The binder covers a surface made mostly of β-strands on a bacterial DUF2889 domain-containing protein, where hydrophobic side chains lie among arginines and glutamates.

Target sequence: MTKILERNVNVKIFDDRGPSLRVQGSLLDVEHSFHLELIVEVETGRILRACAEMIKRPYPTLCPPALKNVARLEGEVIGRGINRRIAELLGGASGCVHLVEVAQSAVRFTATYLIDRRTGMSEEGLSGLSEHEHRRRWLPLLKNTCHVFRVEEKEHASVPERSSPEEPRPPHV

The binder is a 115-residue nanobody that starts as: QLQLVESGGGLVQAGGSMRLSCAASRNIYYYIMGWHRQAPGKQRELVAKIYTKVPEYADSVKGRFTISRDNTKNTVYLQMNSLKVEDTAVYYCAADRLFTGEIYWGQGTQVTVSS

Modelled complex:
Amino acid sequence: MTKILERNVNVKIFDDRGPSLRVQGSLLDVEHSFHLELIVEVETGRILRACAEMIKRPYPTLCPPALKNVARLEGEVIGRGINRRIAELLGGASGCVHLVEVAQSAVRFTATYLIDRRTGMSEEGLSGLSEHEHRRRWLPLLKNTCHVFRVEEKEHASVPERSSPEEPRPPHV
Amino acid sequence: QLQLVESGGGLVQAGGSMRLSCAASRNIYYYIMGWHRQAPGKQRELVAKIYTKVPEYADSVKGRFTISRDNTKNTVYLQMNSLKVEDTAVYYCAADRLFTGEIYWGQGTQVTVSS
């Protein structure tokens, strides 16, 4: 008999067309039922409220103290650097890697949706564009976020090896 | 299950001030707390709400009203300054439960602003 191990990470965004989004993340497996809610201001991407629950956790009394760190997300802005910030605030020896996982999933999906909400990218008024026209229109905003928006350049992700200065670095700028 | 009891309403002259309180029967940590009001013949409208420490106000009361919450006392306040006759309404405390979206209401307190 094959043993099956399953983890689900889910994110829902509730948008009532108001000034804020209600974002719900969950992580569910045999050991965990973790739930996170963020309230996010649309205009700024600022987290107005952050709260989590551990409905199921492997250590009933030892896991919940990590929940106190979730409120530290309040005031943070969804944008460049937020995933590192989440790891700093919720992770490490005083935190919980599973809270980091669900929070990063929630902000990644929210970041994508905020772009759409502000620009109308998926709005009905744009449904007549070919996929190439759509790519061209949004390339400046989505550059290098996935294969579709990849901009060809011979510079790959750098390998920061200080003991090997022979790695060529193009003189850009 | 969550019970909300408003107090502090009454009669006040235009230009005056009044402070409403809302006592919750349980810990309010998991709630977005707020105040709504309903004038005679009108629909209930949002007046103010407060997340953890960031408030949001209706345009008609911005600058005159201040919402605050004290989670240690499970209490929410509405400080109303520079009151106008059009602020006359029944004021309801509201609690919006995170995760479920269920909303709990108080019974309301009458605020009457006389000219």
């Amino acid at each position: 008999m094959t043993k099956i191990l399953e983890r689900n990470v889910n994110v829902k965004i509730f948008d009532d067309r108001g000034p804020s989004l209600r974002v719900q993340g969950s992580l569910l497996d045999v050991e965990h039922s973790f739930h996170l809610e963020l309230i996010v201001e649309v205009e700024t991407g600022r987290i107005l409220r952050a709260c989590a629950e551990m409905i199921k956790r492997p250590y009933p009394t030892l896991c919940p103290p990590a929940l106190k760190n979730v409120a530290r997300l309040e005031g943070e802005v969804i944008g460049r650097g937020i995933n590192r910030r989440i790891a700093e605030l919720l992770g490490g020896a005083s935190g919980c890697v599973h809270l980091v996982e669900v929070a990063q999933s929630a902000v990644r999906f929210t970041a994508t949706y905020l772009i759409d909400r502000r620009t109308g990218m998926s709005e009905e008024g744009l449904s007549g564009l070919s996929e190439h026209e759509h790519r061209r229109r949004w390339l400046p905003l989505l550059k290098n976020t996935c294969h579709v928006f990849r901009v060809e350049e011979k510079e790959h992700a750098s390998v920061p090896e200080r003991s090997s200065p022979e790695e060529p670095r193009p003189p850009h700028v | 299950q969550l019970q909300l009891v408003e107090s502090g309403g009454g009669l006040v002259q235009a230009g005056g001030s009044m402070r409403l309180s809302c006592a919750a029967s349980r810990n309010i940590y998991y709630y977005i707390m707020g105040w709504h009001r309903q004038a005679p013949g009108k629909q209930r409208e949002l007046v103010a709400k407060i997340y953890t420490k960031v408030p949001e106000y209706a345009d008609s009361v911005k600058g005159r009203f201040t919402i605050s919450r004290d989670n240690t006392k499970n209490t929410v306040y509405l400080q109303m300054n520079s009151l106008k006759v059009e602020d006359t309404a029944v004021y309801y405390c509201a609690a919006d439960r995170l995760f479920t979206g269920e909303i709990y209401w108080g019974q309301g307190t009458q605020v009457t602003v006389s000219s």

Numbering is sequential along each chain and follows no antibody scheme. All structures here are computer models, and the effects on binding are predicted from them rather than measured. Each mutant is made from, and compared with, the current lead, which at first is the starting design.

## Mutant 1: F99T

Q: Binder Phe99, in CDR3, lies against target His35, Leu36, Glu37, Cys51, Ala52 and Glu53, with backbone hydrogen bonds to Gln24 and Glu37. Could F99T cost the binder some of its grip?

A: Yes, the predicted grip loosens greatly, and no reliable binding position emerges. Threonine is probably too small and polar to cover the patch under the ring.

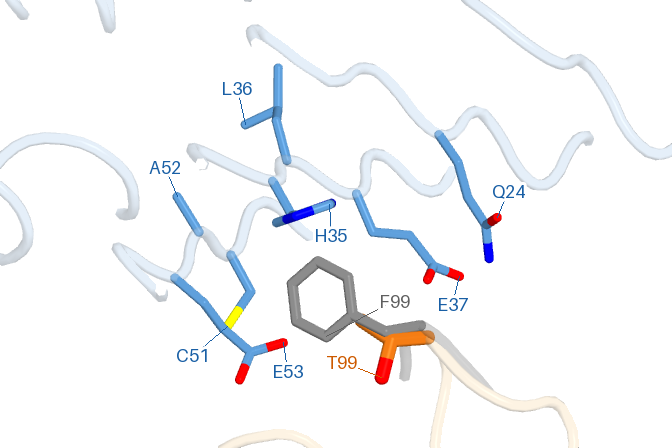
F99T laid onto the lead's pose by target Gln24, His35, Glu37 and Cys51, with the old side chain gray, the new one orange and target residues blue. These views use one predicted model apiece and draw its polar contacts as dashes; the text follows the consensus of the predictions, so the two can differ.

## Mutant 2: T52Q

Q: Binder Thr52, in CDR2, hydrogen-bonds to target Arg49 and Glu74 and rests against the latter. Would T52Q make a stronger or weaker binder?

A: Far weaker, by prediction, with an uncertain pose. Glutamine can also form hydrogen bonds, but may be too long for this spot.

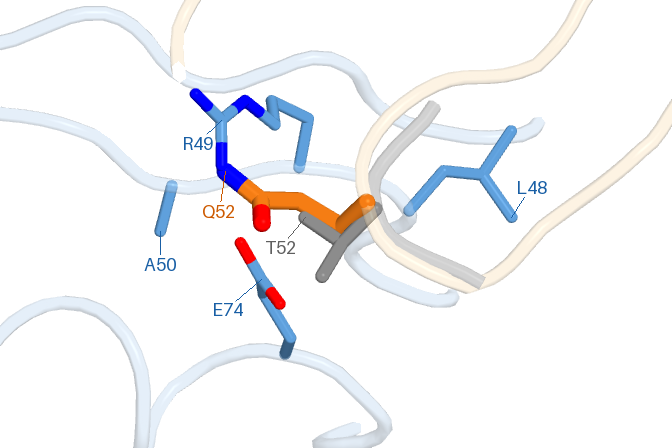
T52Q overlaid on the lead's pose, near target Leu48, Arg49 and Glu74.

## Mutant 3: V54L, F99M, G101E

Q: Binder Val54 touches target Leu48, binder Phe99 covers the patch around target Glu37, and binder Gly101 grazes target Arg22. Identify the impact of V54L, F99M and G101E together.

A: Predicted binding strength falls sharply, and the binder cannot be placed with confidence. Losing the ring at 99 is a plausible cause, given F99T, but the three substitutions cannot be separated.

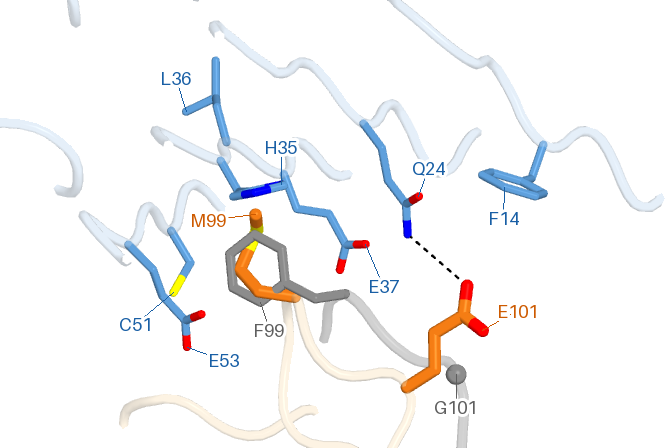
F99M and G101E with target Gln24, His35, Glu37 and Cys51.

## Mutant 4: L98R

Q: Binder Leu98, in CDR3, sits against target Glu37, Arg49 and Cys51. Is L98R something I'd regret ordering?

A: Probably; modelled binding gets much worse, leaving no dependable pose. Arginine might pair with target Glu37, but its length and the positive charge of target Arg49 likely count against it.

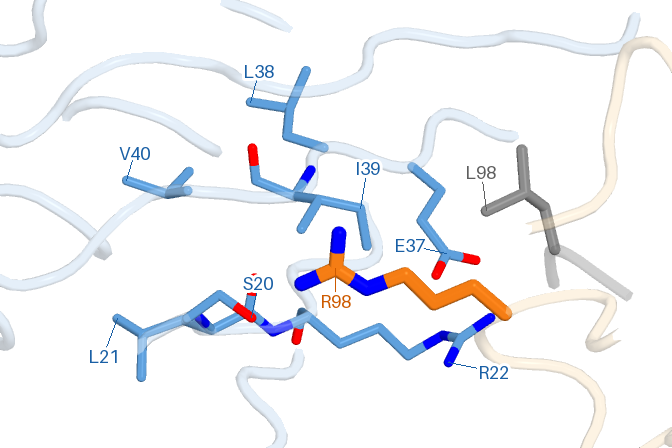
L98R placed on the lead's pose, with target Arg22, Glu37 and Ile39.

## Mutant 5: I32L, T52K, R97Y

Q: Binder Ile32, in CDR1, touches target Ile39, binder Thr52 bonds to target Arg49 and Glu74, and binder Arg97 brushes target Arg22 and Glu53. How does binding shift, if at all, with I32L, T52K and R97Y?

A: It shifts far downward in the prediction. The new contacts are too uncertain to read, and this mutant alone cannot show which substitution is responsible.

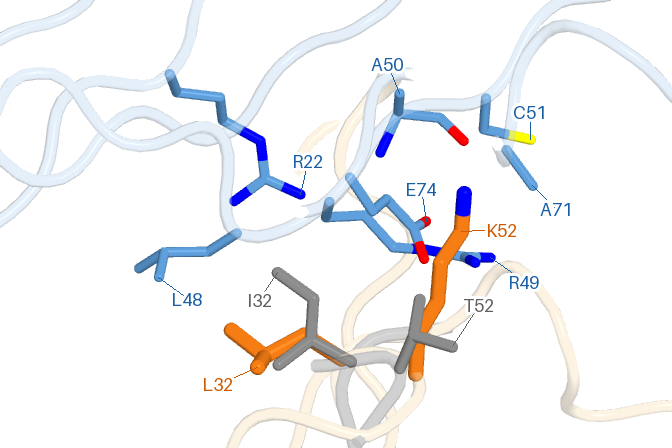
T52K and I32L superimposed on the lead's pose, with target Arg22, Arg49 and Glu74.

## Mutant 6: R97Y

Q: Binder Arg97, in CDR3, only just reaches target Arg22 and Glu53. I'm deciding whether to order R97Y alone. Does it bind better or worse than the current lead?

A: Much worse; predicted binding drops and the pose becomes unreliable. The arginine's sparse contacts do not explain this, though its charge or an influence on loop shape may matter.

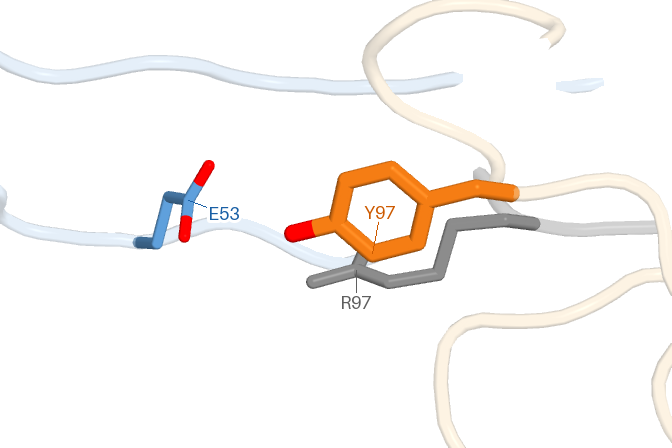
R97Y beside target Glu53.

## Mutant 7: Y29L

Q: Binder Tyr29, in CDR1, has a backbone hydrogen bond with target Arg49. Could Y29L cost the binder some grip?

A: Yes, the computed grip loosens a great deal, with no trustworthy complex. That bond alone does not account for it; perhaps the flat ring supports the loop in a way branched leucine cannot.

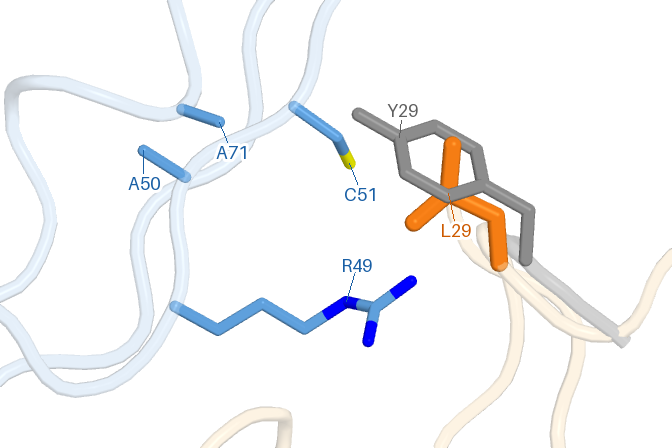
Y29L near target Arg49, Ala50, Cys51 and Ala71.

## Mutant 8: T52K

Q: Binder Thr52 hydrogen-bonds to both target Arg49 and Glu74. If T52K were made alone, would you call the result stronger or weaker?

A: Much weaker, as modelled, and its placement is in doubt. Lysine could complement target Glu74, yet it fares like glutamine, suggesting that long side chains fit poorly here. Either T52K or R97Y could therefore explain mutant 5.

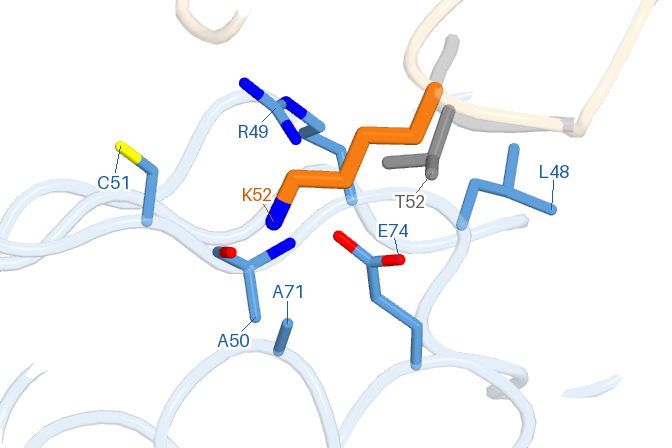
T52K laid onto the lead's pose, near target Leu48, Arg49 and Glu74.

## Mutant 9: Y29F

Q: Binder Tyr29 meets target Arg49 through a backbone hydrogen bond. Identify the impact of Y29F on binding strength.

A: Predicted strength is essentially unaffected, so the lead keeps tyrosine. Phenylalanine retains the bond and also touches target Cys51. Set beside Y29L, this suggests that the ring matters and the hydroxyl is dispensable.

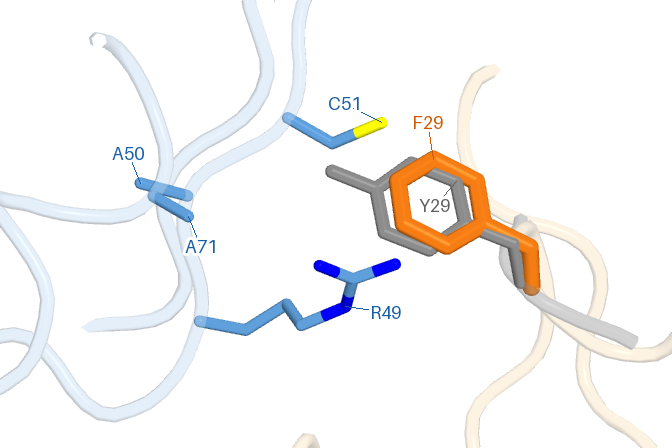
Y29F with target Arg49, Ala50, Cys51 and Ala71.

## Mutant 10: Y51K

Q: Binder Tyr51, in CDR2, lies across target Ile39, Leu48 and Arg49. Would I regret ordering Y51K?

A: Probably; binding is predicted to get far worse, with no settled pose. Lysine likely covers the hydrophobic pair poorly, while bringing a positive charge toward target Arg49.

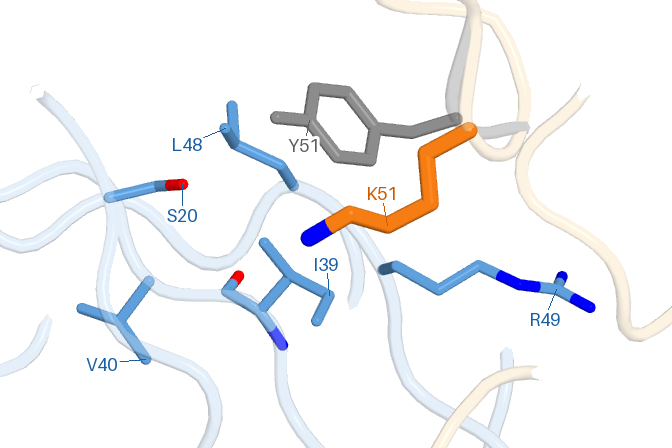
Y51K overlaid on the lead's pose, with target Ile39, Leu48 and Arg49.

## Mutant 11: V54G

Q: Binder Val54, in CDR2, leans on target Leu48. Can you tell me how binding shifts, if at all, with V54G?

A: It shifts upward in the prediction, and this mutant becomes the current lead. The glycine makes no steady contact, but neighbouring binder Lys53 gains a backbone-to-backbone hydrogen bond with target Leu48 and settles against Leu48 and Glu74. Binder Tyr51, Thr52 and Leu98 lose their contacts with target Arg49. Glycine's backbone freedom may let the loop lie better along the target strand.

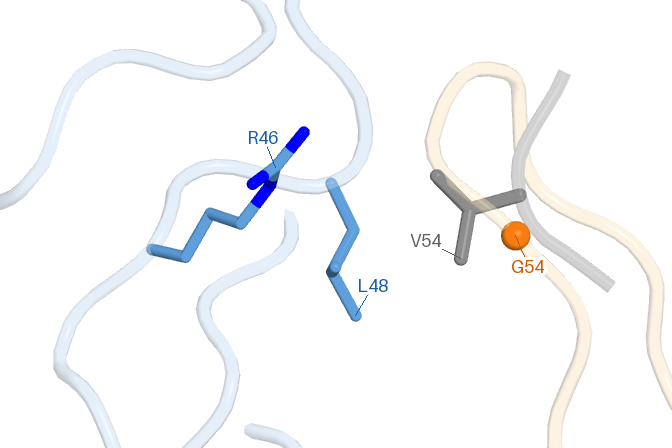
V54G near target Arg46 and Leu48.

## Mutant 12: I32W

Q: In the lead, now carrying V54G, binder Ile32 rests on target Ile39. Could I32W cost it some grip?

A: Yes, the expected grip loosens severely, and no convincing pose is found. Tryptophan is hydrophobic too, but probably too bulky for the space.

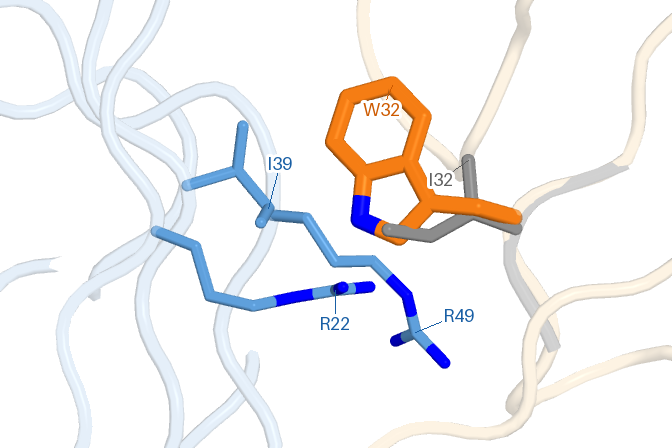
I32W placed on the lead's pose, with target Arg22, Ile39 and Arg49.

## Mutant 13: I32L, K53Q, P55T

Q: Binder Ile32 touches target Ile39. Binder Lys53 contacts target Leu48, Glu74 and Gly75, close to the like charge of Arg46, while binder Pro55 has no lasting contact. Would I32L, K53Q and P55T make a stronger or weaker binder?

A: Stronger, by prediction, and all three join V54G in the current lead. Binder Leu32 reaches target Arg49 as well as Ile39. Binder Gln53 keeps the lysine's packing and backbone bond and adds a hydrogen bond to target Arg46, while binder Thr55 makes no steady contact. Relief of charge repulsion and extra packing are both plausible reasons, but neither is isolated.

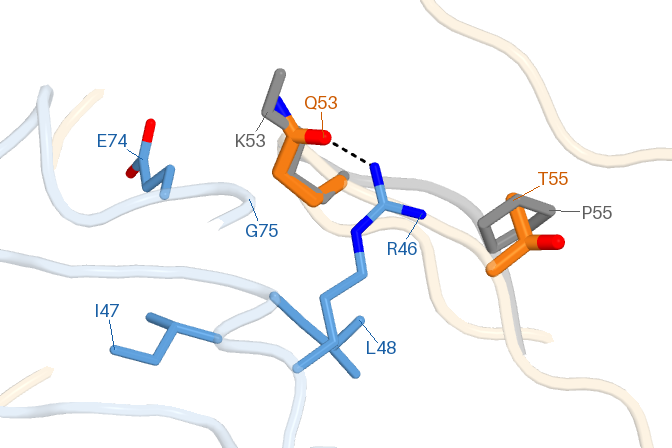
K53Q and P55T with target Arg46, Leu48, Glu74 and Gly75.

## Mutant 14: R97K

Q: Binder Arg97 still only skims target Arg22 and Glu53. Identify the impact of R97K.

A: Computed binding strength is about the same, and the lead keeps arginine. Lysine grazes only target Arg22. Elsewhere, binder Leu32 loses target Arg49 and binder Gln53 loses its bond to target Arg46, so neither contact seems essential. The contrast with R97Y suggests that position 97 prefers a flexible, positive side chain.

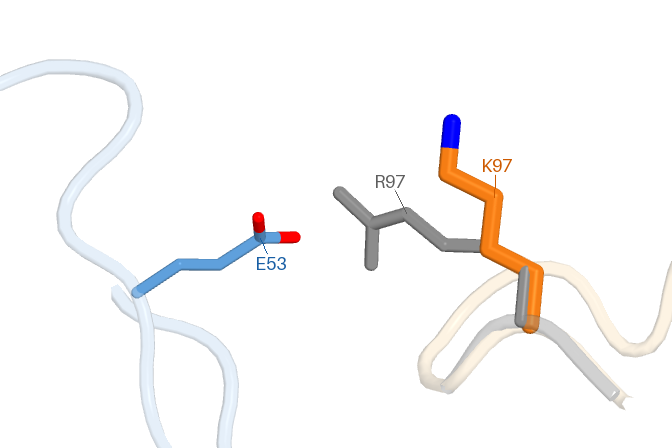
R97K shown with target Glu53.

## Mutant 15: Y51W, D96E, F99I

Q: Binder Tyr51 now hydrogen-bonds to target Ser20 and covers Ile39 and Leu48. Binder Asp96 forms a salt bridge with target Arg22, and binder Phe99 occupies the patch around target Glu37. Would I regret ordering Y51W, D96E and F99I together?

A: Probably; predicted binding is far worse, and the complex is uncertain. Each substitution keeps the broad chemistry but alters shape, which may spoil a close fit. None can be blamed individually.

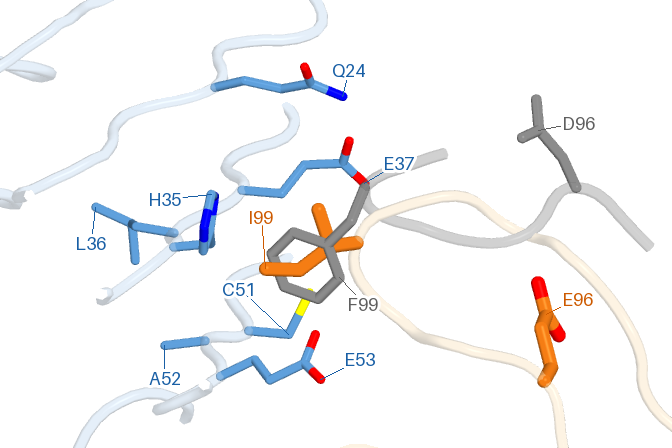
F99I and D96E with target Gln24, His35, Glu37 and Cys51.

## Mutant 16: D96A

Q: Binder Asp96, in CDR3, pairs its negative charge with target Arg22. How does binding shift, if at all, with D96A?

A: Predicted binding shifts downward, though less steeply than in mutant 15. Alanine has no stable contact with the target, and binder Leu32 slips off target Arg49. The missing salt bridge is the likely cost.

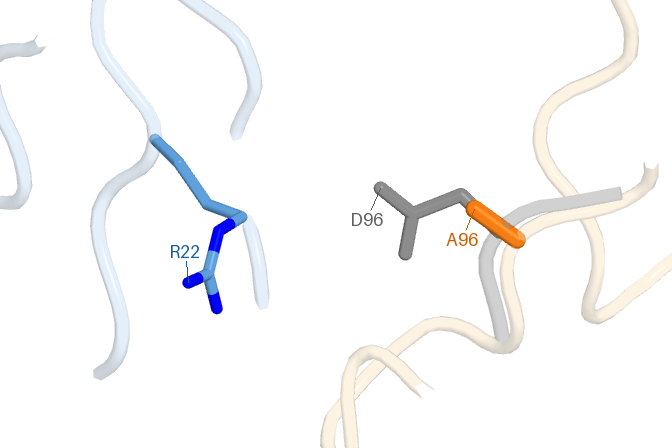
D96A beside target Arg22.

## Mutant 17: Q53M

Q: Binder Gln53 hydrogen-bonds to target Arg46, pairs backbones with Leu48, and touches Leu48, Glu74 and Gly75. I'm considering Q53M. Does it bind better or worse than the current lead?

A: Neither; it is predicted to be about the same, and glutamine stays. Methionine gives up the bond to target Arg46 but keeps the rest. A flexible, uncharged side chain may be enough here.

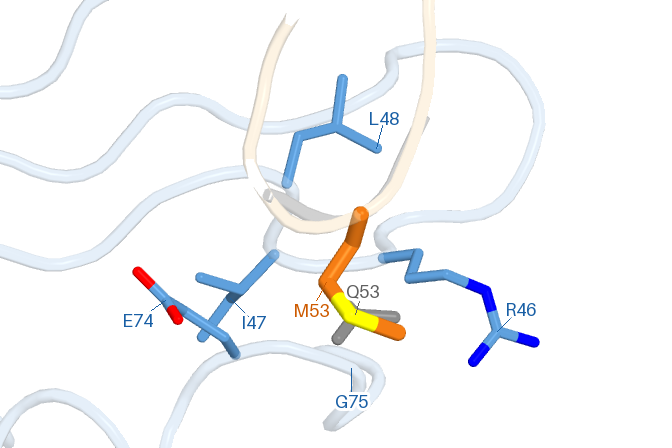
Q53M among target Arg46, Leu48, Glu74 and Gly75.

## Mutant 18: Y30M, L32V, Q53Y

Q: Binder Tyr30 touches target Cys51, binder Leu32 meets target Ile39 and Arg49, and binder Gln53 contacts target Arg46, Leu48, Glu74 and Gly75. Could Y30M, L32V and Q53Y cost some grip?

A: Yes, the modelled grip loosens greatly, with no reliable pose to inspect. The lost ring at 30, shorter reach at 32 or added bulk at 53 could each contribute.

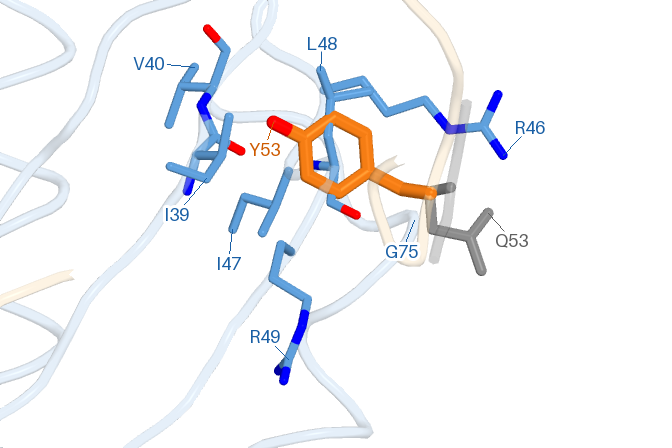
Q53Y superimposed on the lead's pose, near target Arg46, Ile47, Leu48 and Gly75.

## The best design and what the target wants

The best design is mutant 13, which carries I32L, K53Q, V54G and P55T and is predicted to bind far better than the start.

Final sequence: QLQLVESGGGLVQAGGSMRLSCAASRNIYYYLMGWHRQAPGKQRELVAKIYTQGTEYADSVKGRFTISRDNTKNTVYLQMNSLKVEDTAVYYCAADRLFTGEIYWGQGTQVTVSS

Its interface is modelled with confidence and involves all three CDRs. It also includes binder Glu56, which touches target Pro19 and hydrogen-bonds to target Ser20.

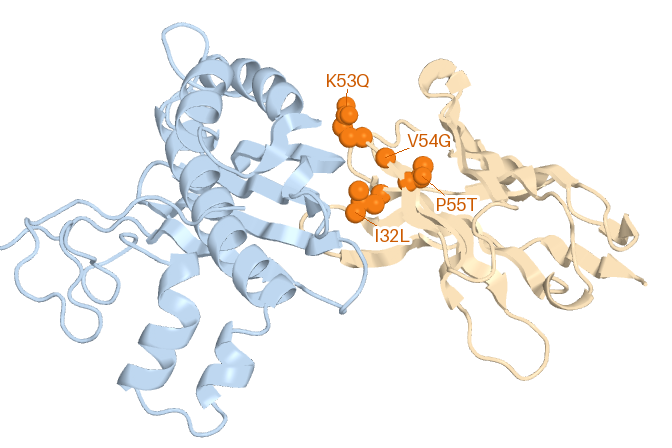
The whole final complex, with the target pale blue, the binder pale orange and side chains that differ from the start as orange spheres.

In the binder's CDR3, the predictions favor keeping Phe99 and Leu98 over the patch around target Glu37 and Cys51. They also favor binder Asp96 opposite target Arg22, and arginine or lysine at binder position 97. In CDR1 they favor an aromatic ring at 29 and a medium aliphatic side chain at 32, against target Ile39. Binder Tyr30 touches target Cys51 but is never changed alone.

In CDR2, they favor Tyr51 over target Ile39 and Leu48, and a compact threonine at binder position 52 beside target Glu74. Binder position 53 accepts glutamine or methionine, and glycine at 54 appears to let the loop pair with the backbone of target Leu48.

On the binder, the predictions argue against removing the rings at 29, 51 or 99, placing long side chains at 52, or using tryptophan at 32 or tyrosine at 97. They also discourage dropping the acid at 96, or adding positive charge at 51 or 98 near the target's arginines.